Q: The target is ribosomal RNA large subunit methyltransferase H from Actinomycetota.

Target sequence: MSKKSRPLCDHYVSLLRPYANIDIREIDGAPPSEGVEQAVIREGAAILRRIRPGALVVALDRTGREFHSVEFSLFLAEQKLHGVSDFQFILGGAFGLDARVLAAANLVWSLSLLTFPHQLARVIVLEQLYRAIRIERGEPYHY

Starting minibinder: MTDEERAAWQARAVAILVNALDNPENYTIEQLENLKRAAQAALGVSDGDEEPPDPPPNSEVEEYLRAGLGR

Modelled complex:
């Protein structure tokens, strides 16, 4: 994790702690000489091995469904009502996710039409989780 | 500036971006890009920090096609 974005990520993880256990895992990138297609395939295989049985798998990709923050909160609440207690969010690097990962996902989620560096995307995912919990509980959002 | 103060300032920048993305009809794409850049600046993250001058796919495809034509 980059030192530049770590304090904000830690901030949201701390805010989320009363409500959820958050575990952030990073997959090592492919060697520069390997080429983009093979890097995506290798990263995809590593991700597929780490998908947990019974988890609701959310893959982040620009082709996915967009949510307003209230819609996202309602989606999470509905899944919890149906017995889902384990969510796995998968972020790809600059070249996106392997099609096999997208096919394995229960939801493909688009954060926006904008392209984000993965460090910013991670922060946004954490912020959206926190915001969704505040909305669900009818509580003021705190920065 | 303490780490806590920095995180709070960074969180405000990200929240402003997210609020705009929740109401995209109120912004032009350029305004949304400006808010993205502001959040990246607050985090100390830029497109260049994570991306080599790539993208390798375009380079690889172009090179492969030229080699095929030369044979």

A: Every structure and outcome discussed here comes from prediction, and none from measurement.

Q: What happens with E33V+K36Q in the binder's second helix? E33 and K36 both rest against target L114, and K36 also touches target F116 and hydrogen-bonds to the backbone of T115.

A: Predicted binding is reduced, and the mutant cannot be placed reliably on the target. Both replacements are shorter and may fail to reach this loop, but their effects cannot be separated. The starting design remains the baseline.

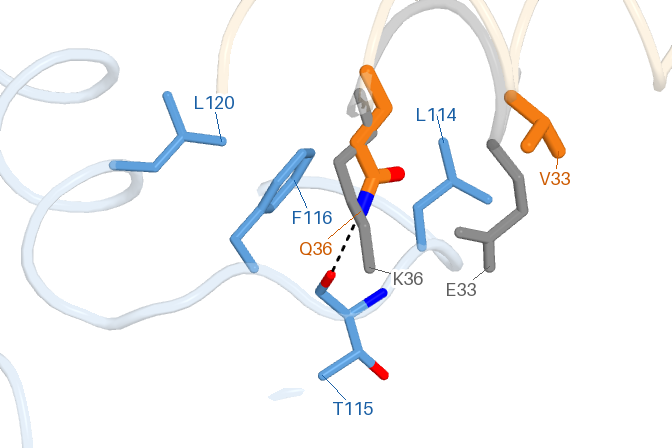
E33V+K36Q near target L114, T115 and F116, with old side chains gray, new ones orange and target residues blue. In every panel, a dashed line is a polar contact in that particular model; only those that persist from model to model count as bonds in the text.

Q: What about Q10Y+D22T in the first helix? Binder Q10 touches target L8, while D22 hydrogen-bonds to target S69, including its backbone.

A: This pair reduces predicted binding and leaves the pose uncertain. Threonine may not reproduce the carboxylate's hydrogen bonds, or tyrosine may be too bulky beside target L8.

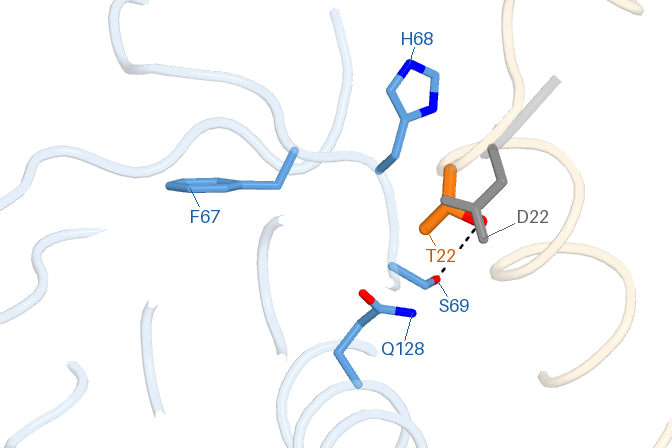
D22T beside target F67, H68 and S69.

Q: Binder E60, toward the C-terminus, has no consistent target contact. How does E60S fare?

A: Predicted binding is essentially unchanged. The serine hydrogen-bonds to target E43, while binder E50 loses touch with target P117. The new bond brings no apparent net benefit, and the mutation is not kept.

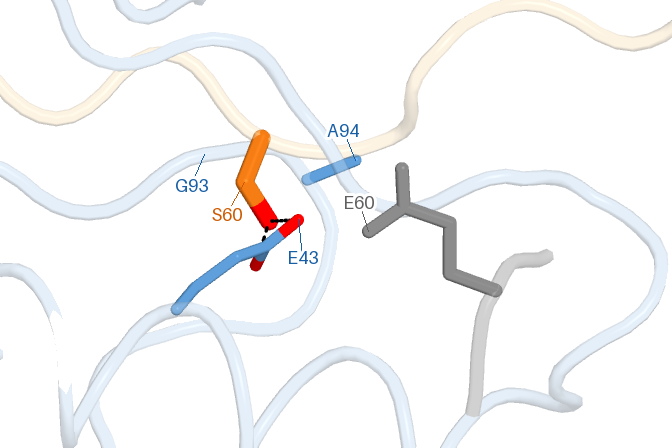
E60S near target E43, G93 and A94, with the old binder overlaid on the new pose.

Q: Binder L21, in the first helix, leans against target S112. What does L21V do?

A: It reduces predicted binding, and no dependable pose emerges. Valine is still hydrophobic, but it is shorter and less suited to a helix, so leucine's particular shape may matter.

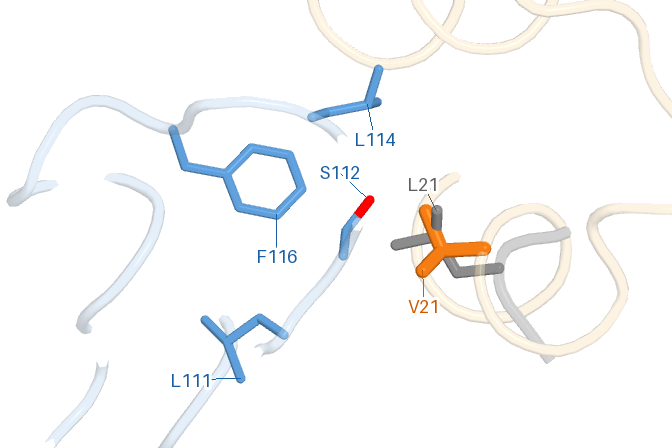
L21V beside target S112, L114 and F116.

Q: And E50N? Binder E50, in the loop after the second helix, lies against target P117, H118 and Q119, hydrogen-bonding to the backbone of the last two.

A: Predicted binding stays about level. The asparagine holds no lasting contact, while binder P57 now touches target P32. The glutamate's bonds seem dispensable, perhaps because this stretch can settle in several ways. The baseline stands.

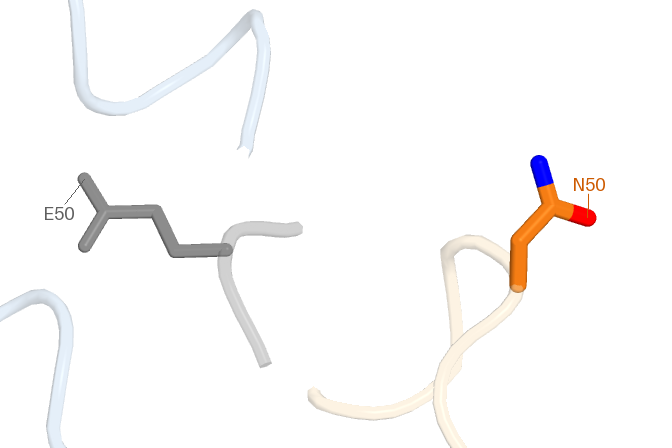
E50N with the old binder overlaid on the new pose and no target residue close enough to draw.

Q: Take V18P+E50N. Binder V18 sits in the first helix against target E127, and E50 has those same contacts with target P117 to Q119.

A: Here predicted binding is reduced, with no trustworthy placement. Since E50N alone is tolerated, V18P is the likelier cause. Proline lacks the backbone NH that a helix needs and could distort this one where it meets the target.

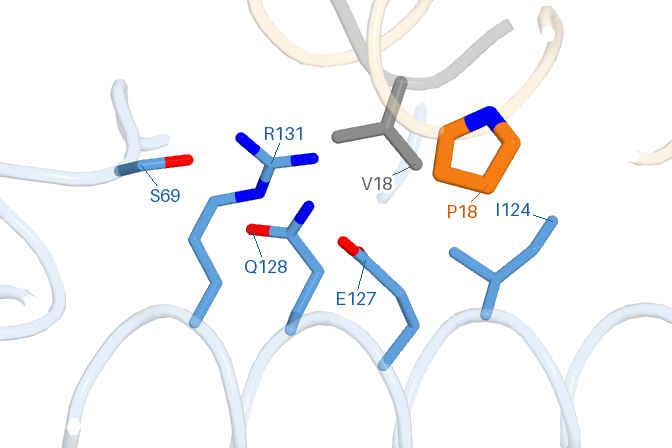
V18P near target I124, E127 and R131.

Q: Binder L43, late in the second helix, touches target L8. What comes of L43F?

A: The result is reduced predicted binding and an unresolved pose. A rigid aromatic ring may not fit where leucine does, despite being hydrophobic too.

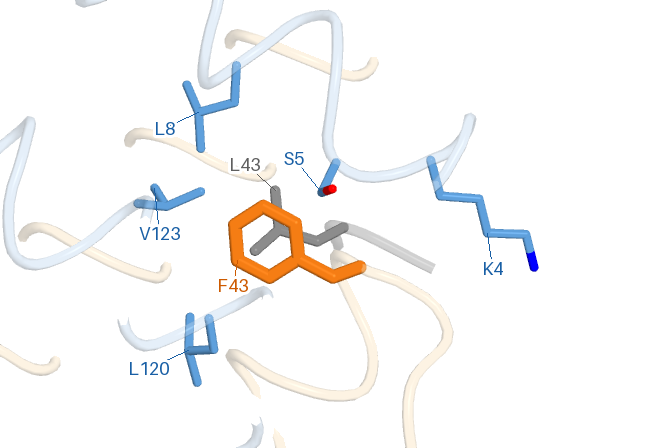
L43F near target L8, L120 and V123.

Q: How about V14N+V18Q? Both binder valines rest on target E127, and V14 also meets target V123.

A: Predicted binding is reduced, and the binder's position becomes unclear. Polar amides are costly to bury without hydrogen-bond partners, so this helix face probably prefers nonpolar side chains. Neither mutation can be singled out.

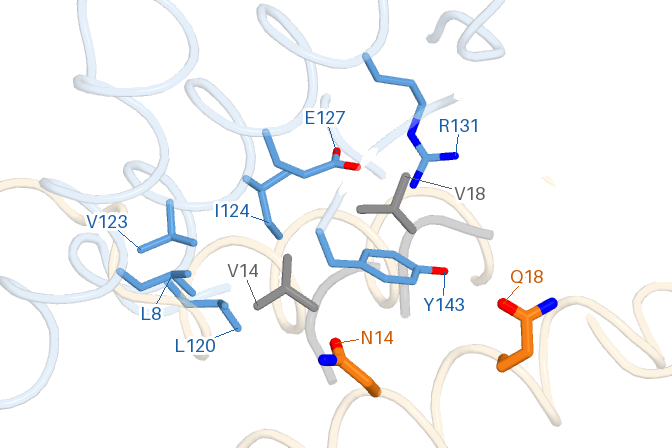
V14N+V18Q near target V123, I124 and E127, with the mutant overlaid on the earlier pose.

Q: Binder P56 lies in a proline-rich stretch and makes no regular target contact. What follows from P56A?

A: Predicted binding is much the same. The alanine only grazes target A30, probably too little to matter, and it is not carried forward.

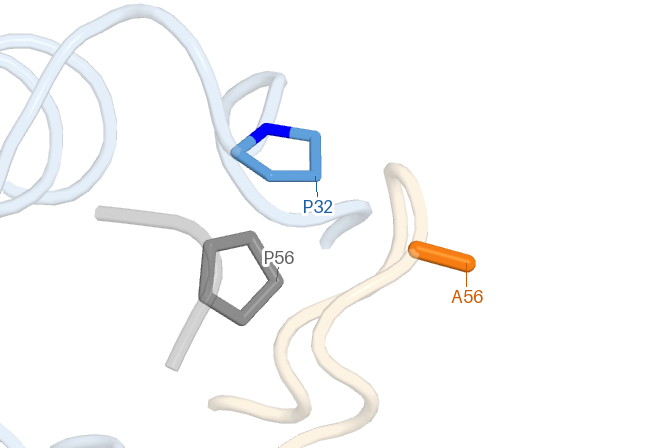
P56A near target P32, with the old binder overlaid on the new pose.

Q: What about N19S+L21F in the first helix? Binder N19 hydrogen-bonds to target R131, and L21 touches target S112.

A: Together they reduce predicted binding, leaving no credible pose. Serine may be too short to reach the arginine, or phenylalanine may crowd the loop around target S112.

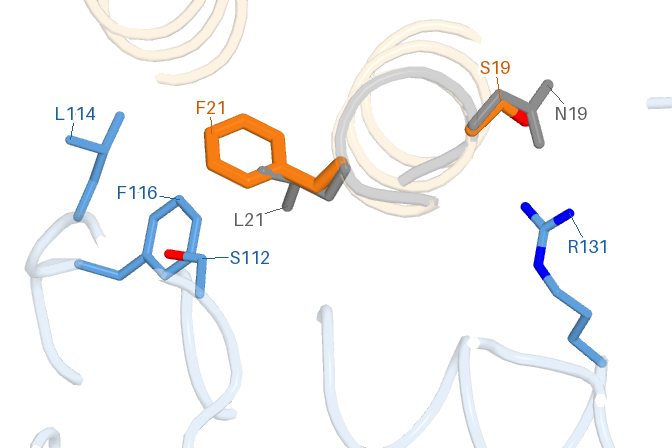
N19S+L21F near target S112, L114, F116 and R131.

Q: And L21Y, replacing that leucine beside target S112?

A: Predicted binding is reduced here as well, with the placement in doubt. A smaller and a larger residue each do worse alone, which suggests a site closely matched to leucine.

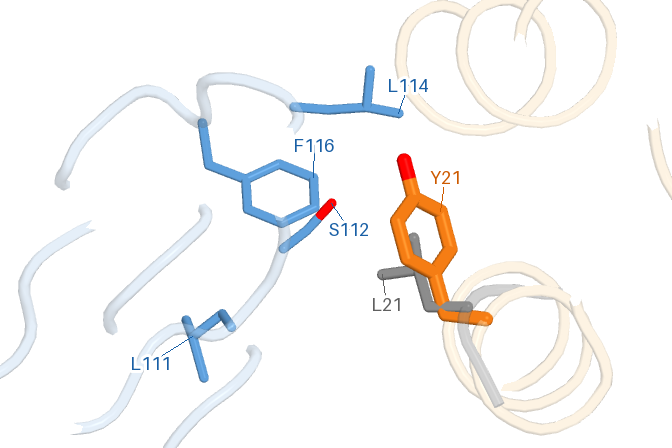
L21Y beside target S112, L114 and F116.

Q: Binder D49, in the loop after the second helix, forms a salt bridge with target K4. What does D49R give?

A: It gives reduced predicted binding and no settled pose. Reversing the charge probably turns attraction to the lysine into repulsion.

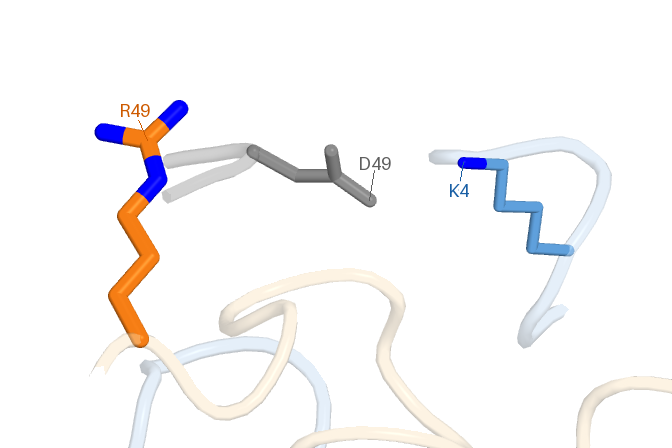
D49R near target K4, with the mutant overlaid on the earlier pose.

Q: What of E50D+D54A? Binder E50 contacts target P117 to Q119, whereas D54 has no stable partner on the target.

A: Predicted binding is effectively unchanged. Neither new residue holds a contact, though binder V61 now touches target E26 and binder E62 touches target G92. As with E50N, this region seems to rearrange at little cost. The pair is not adopted.

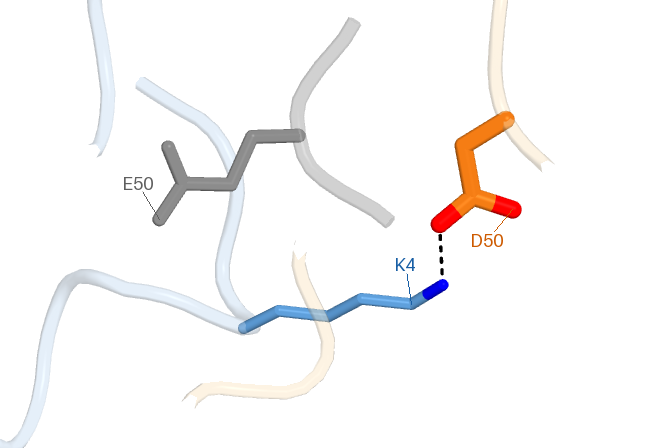
E50D near target K4, with the old binder overlaid on the new pose.

Q: Consider L17A+Q40R. Binder L17, in the first helix, brushes target F116, L120 and I124, and Q40, in the second, lies against target P117.

A: The combination reduces predicted binding, and its pose is unreliable. Alanine could leave a hydrophobic gap, or arginine could fit poorly beside the target's proline.

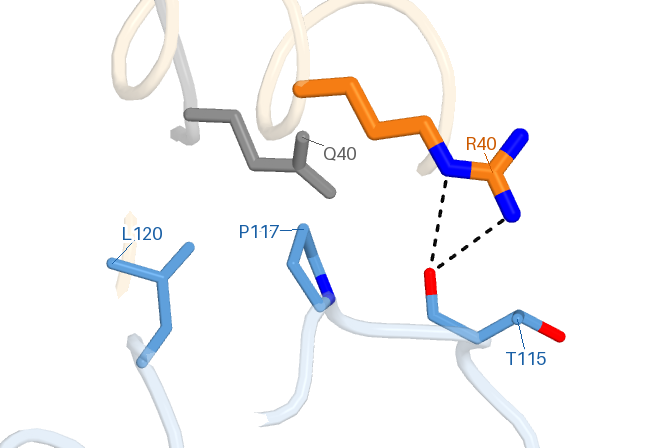
Q40R near target T115, P117 and L120.

Q: What about P55I+P56I? Neither binder proline has a consistent target contact.

A: Predicted binding is greatly improved, and this mutant becomes the baseline. The pose shifts, and the segment pairs with the target as a β-strand. Binder I55 makes backbone hydrogen bonding with target R25 and touches target I27, I47, R50 and Q88. Binder I56 pairs with the backbone of target F89 and rests against target L91.

In the nearby loop, binder E51 gains a hydrogen bond to target Q119 but approaches the like-charged target E26, and binder E50 leaves target P117.

Isoleucine favors strands, offers hydrophobic surface and has the backbone NH that proline lacks, which plausibly explains the gain. P56A shows that removing that one proline is not enough, but neither isoleucine can be credited alone.

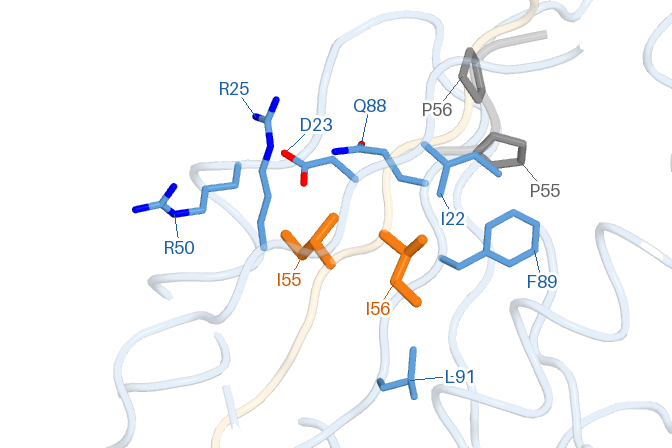
P55I+P56I among target R25, Q88, F89 and L91, with the old binder overlaid on the new pose.

Q: In this baseline, binder P57 has a backbone hydrogen bond with target D23 and touches target D23 and R25. How does P57R do?

A: Predicted binding improves by a large margin, making this the new baseline. The arginine keeps the backbone pairing with target D23 and forms a salt bridge with target D86, although it also lies against the positively charged target R52. Binder I56 gains contact with target V125 and L126. Meanwhile, binder L32, D54 and I55 lose their packing with target L114, H118 and R50, respectively.

The salt bridge and the removal of another proline probably seat the strand better, outweighing the nearby like charge.

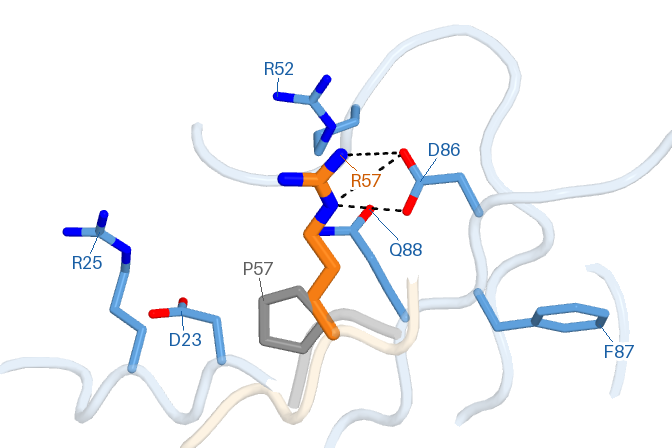
P57R near target D23, R52 and D86.

Q: And P53Y? Binder P53, just before the strand, hydrogen-bonds through its backbone to target I27 and nestles against target I27, E43, I47, G92 and G93.

A: Predicted binding is reduced, so the baseline holds. Tyrosine keeps the backbone bond and most of those neighbors, hydrogen-bonds to target E43 and the backbone of G96, and reaches target L97. Binder L21 and L32 gain contact with target L114. However, binder E51, now touching target G93, loses its hydrogen bond to target Q119 and its salt bridge with target R122. The larger ring may displace the loop, costing more than it adds.

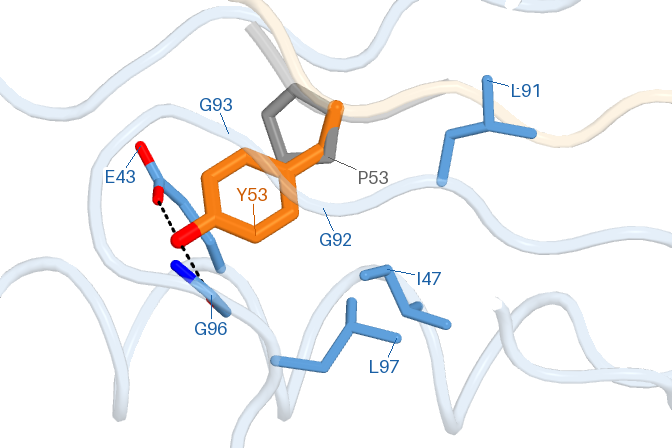
P53Y near target E43, I47, G92, G93 and L97.

Q: Which design comes out best overall?

A: It is the starting design with P55I+P56I+P57R, which has greatly improved predicted binding and a confidently modelled interface.

Final sequence: MTDEERAAWQARAVAILVNALDNPENYTIEQLENLKRAAQAALGVSDGDEEPPDIIRNSEVEEYLRAGLGR

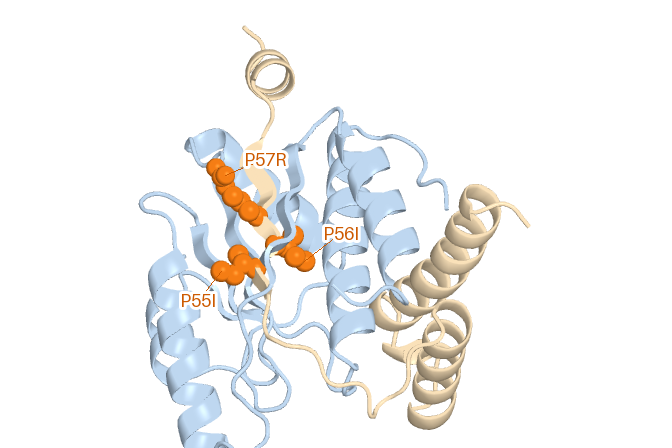
The final complex, with the target pale blue, the binder pale orange and side chains that differ from the start as orange spheres.

Q: What does this target want from a binder?

A: The predictions favor a helical pair together with a strand that bonds to the backbones of two target segments, Y19 to I27 and S85 to L91. That strand, binder positions 54 to 60, does best with hydrophobic, strand-forming residues at 55 and 56 and arginine at 57, facing target D86. In the final model, binder D54 and E60 also form salt bridges with target R122 and K80. Just ahead of the strand, proline is favored over tyrosine at binder position 53, and binder E51 engages target Q119 and R122.

On the binder's helices, the predictions favor leucine at 21 and 43, against target S112 and L8. Evidence from paired mutations also supports keeping nonpolar V14 and V18 against target E127, hydrogen-bonding N19 and D22 toward target R131 and S69, and the longer side chains E33, K36 and Q40 along target L114 to P117. In the starting design, binder position 50 tolerates change, while an acid is favored at 49, opposite target K4.

The things to avoid are a run of prolines in the binder's pairing strand, proline within its first helix, aromatic rings at its two leucine sites and a positive charge facing target K4.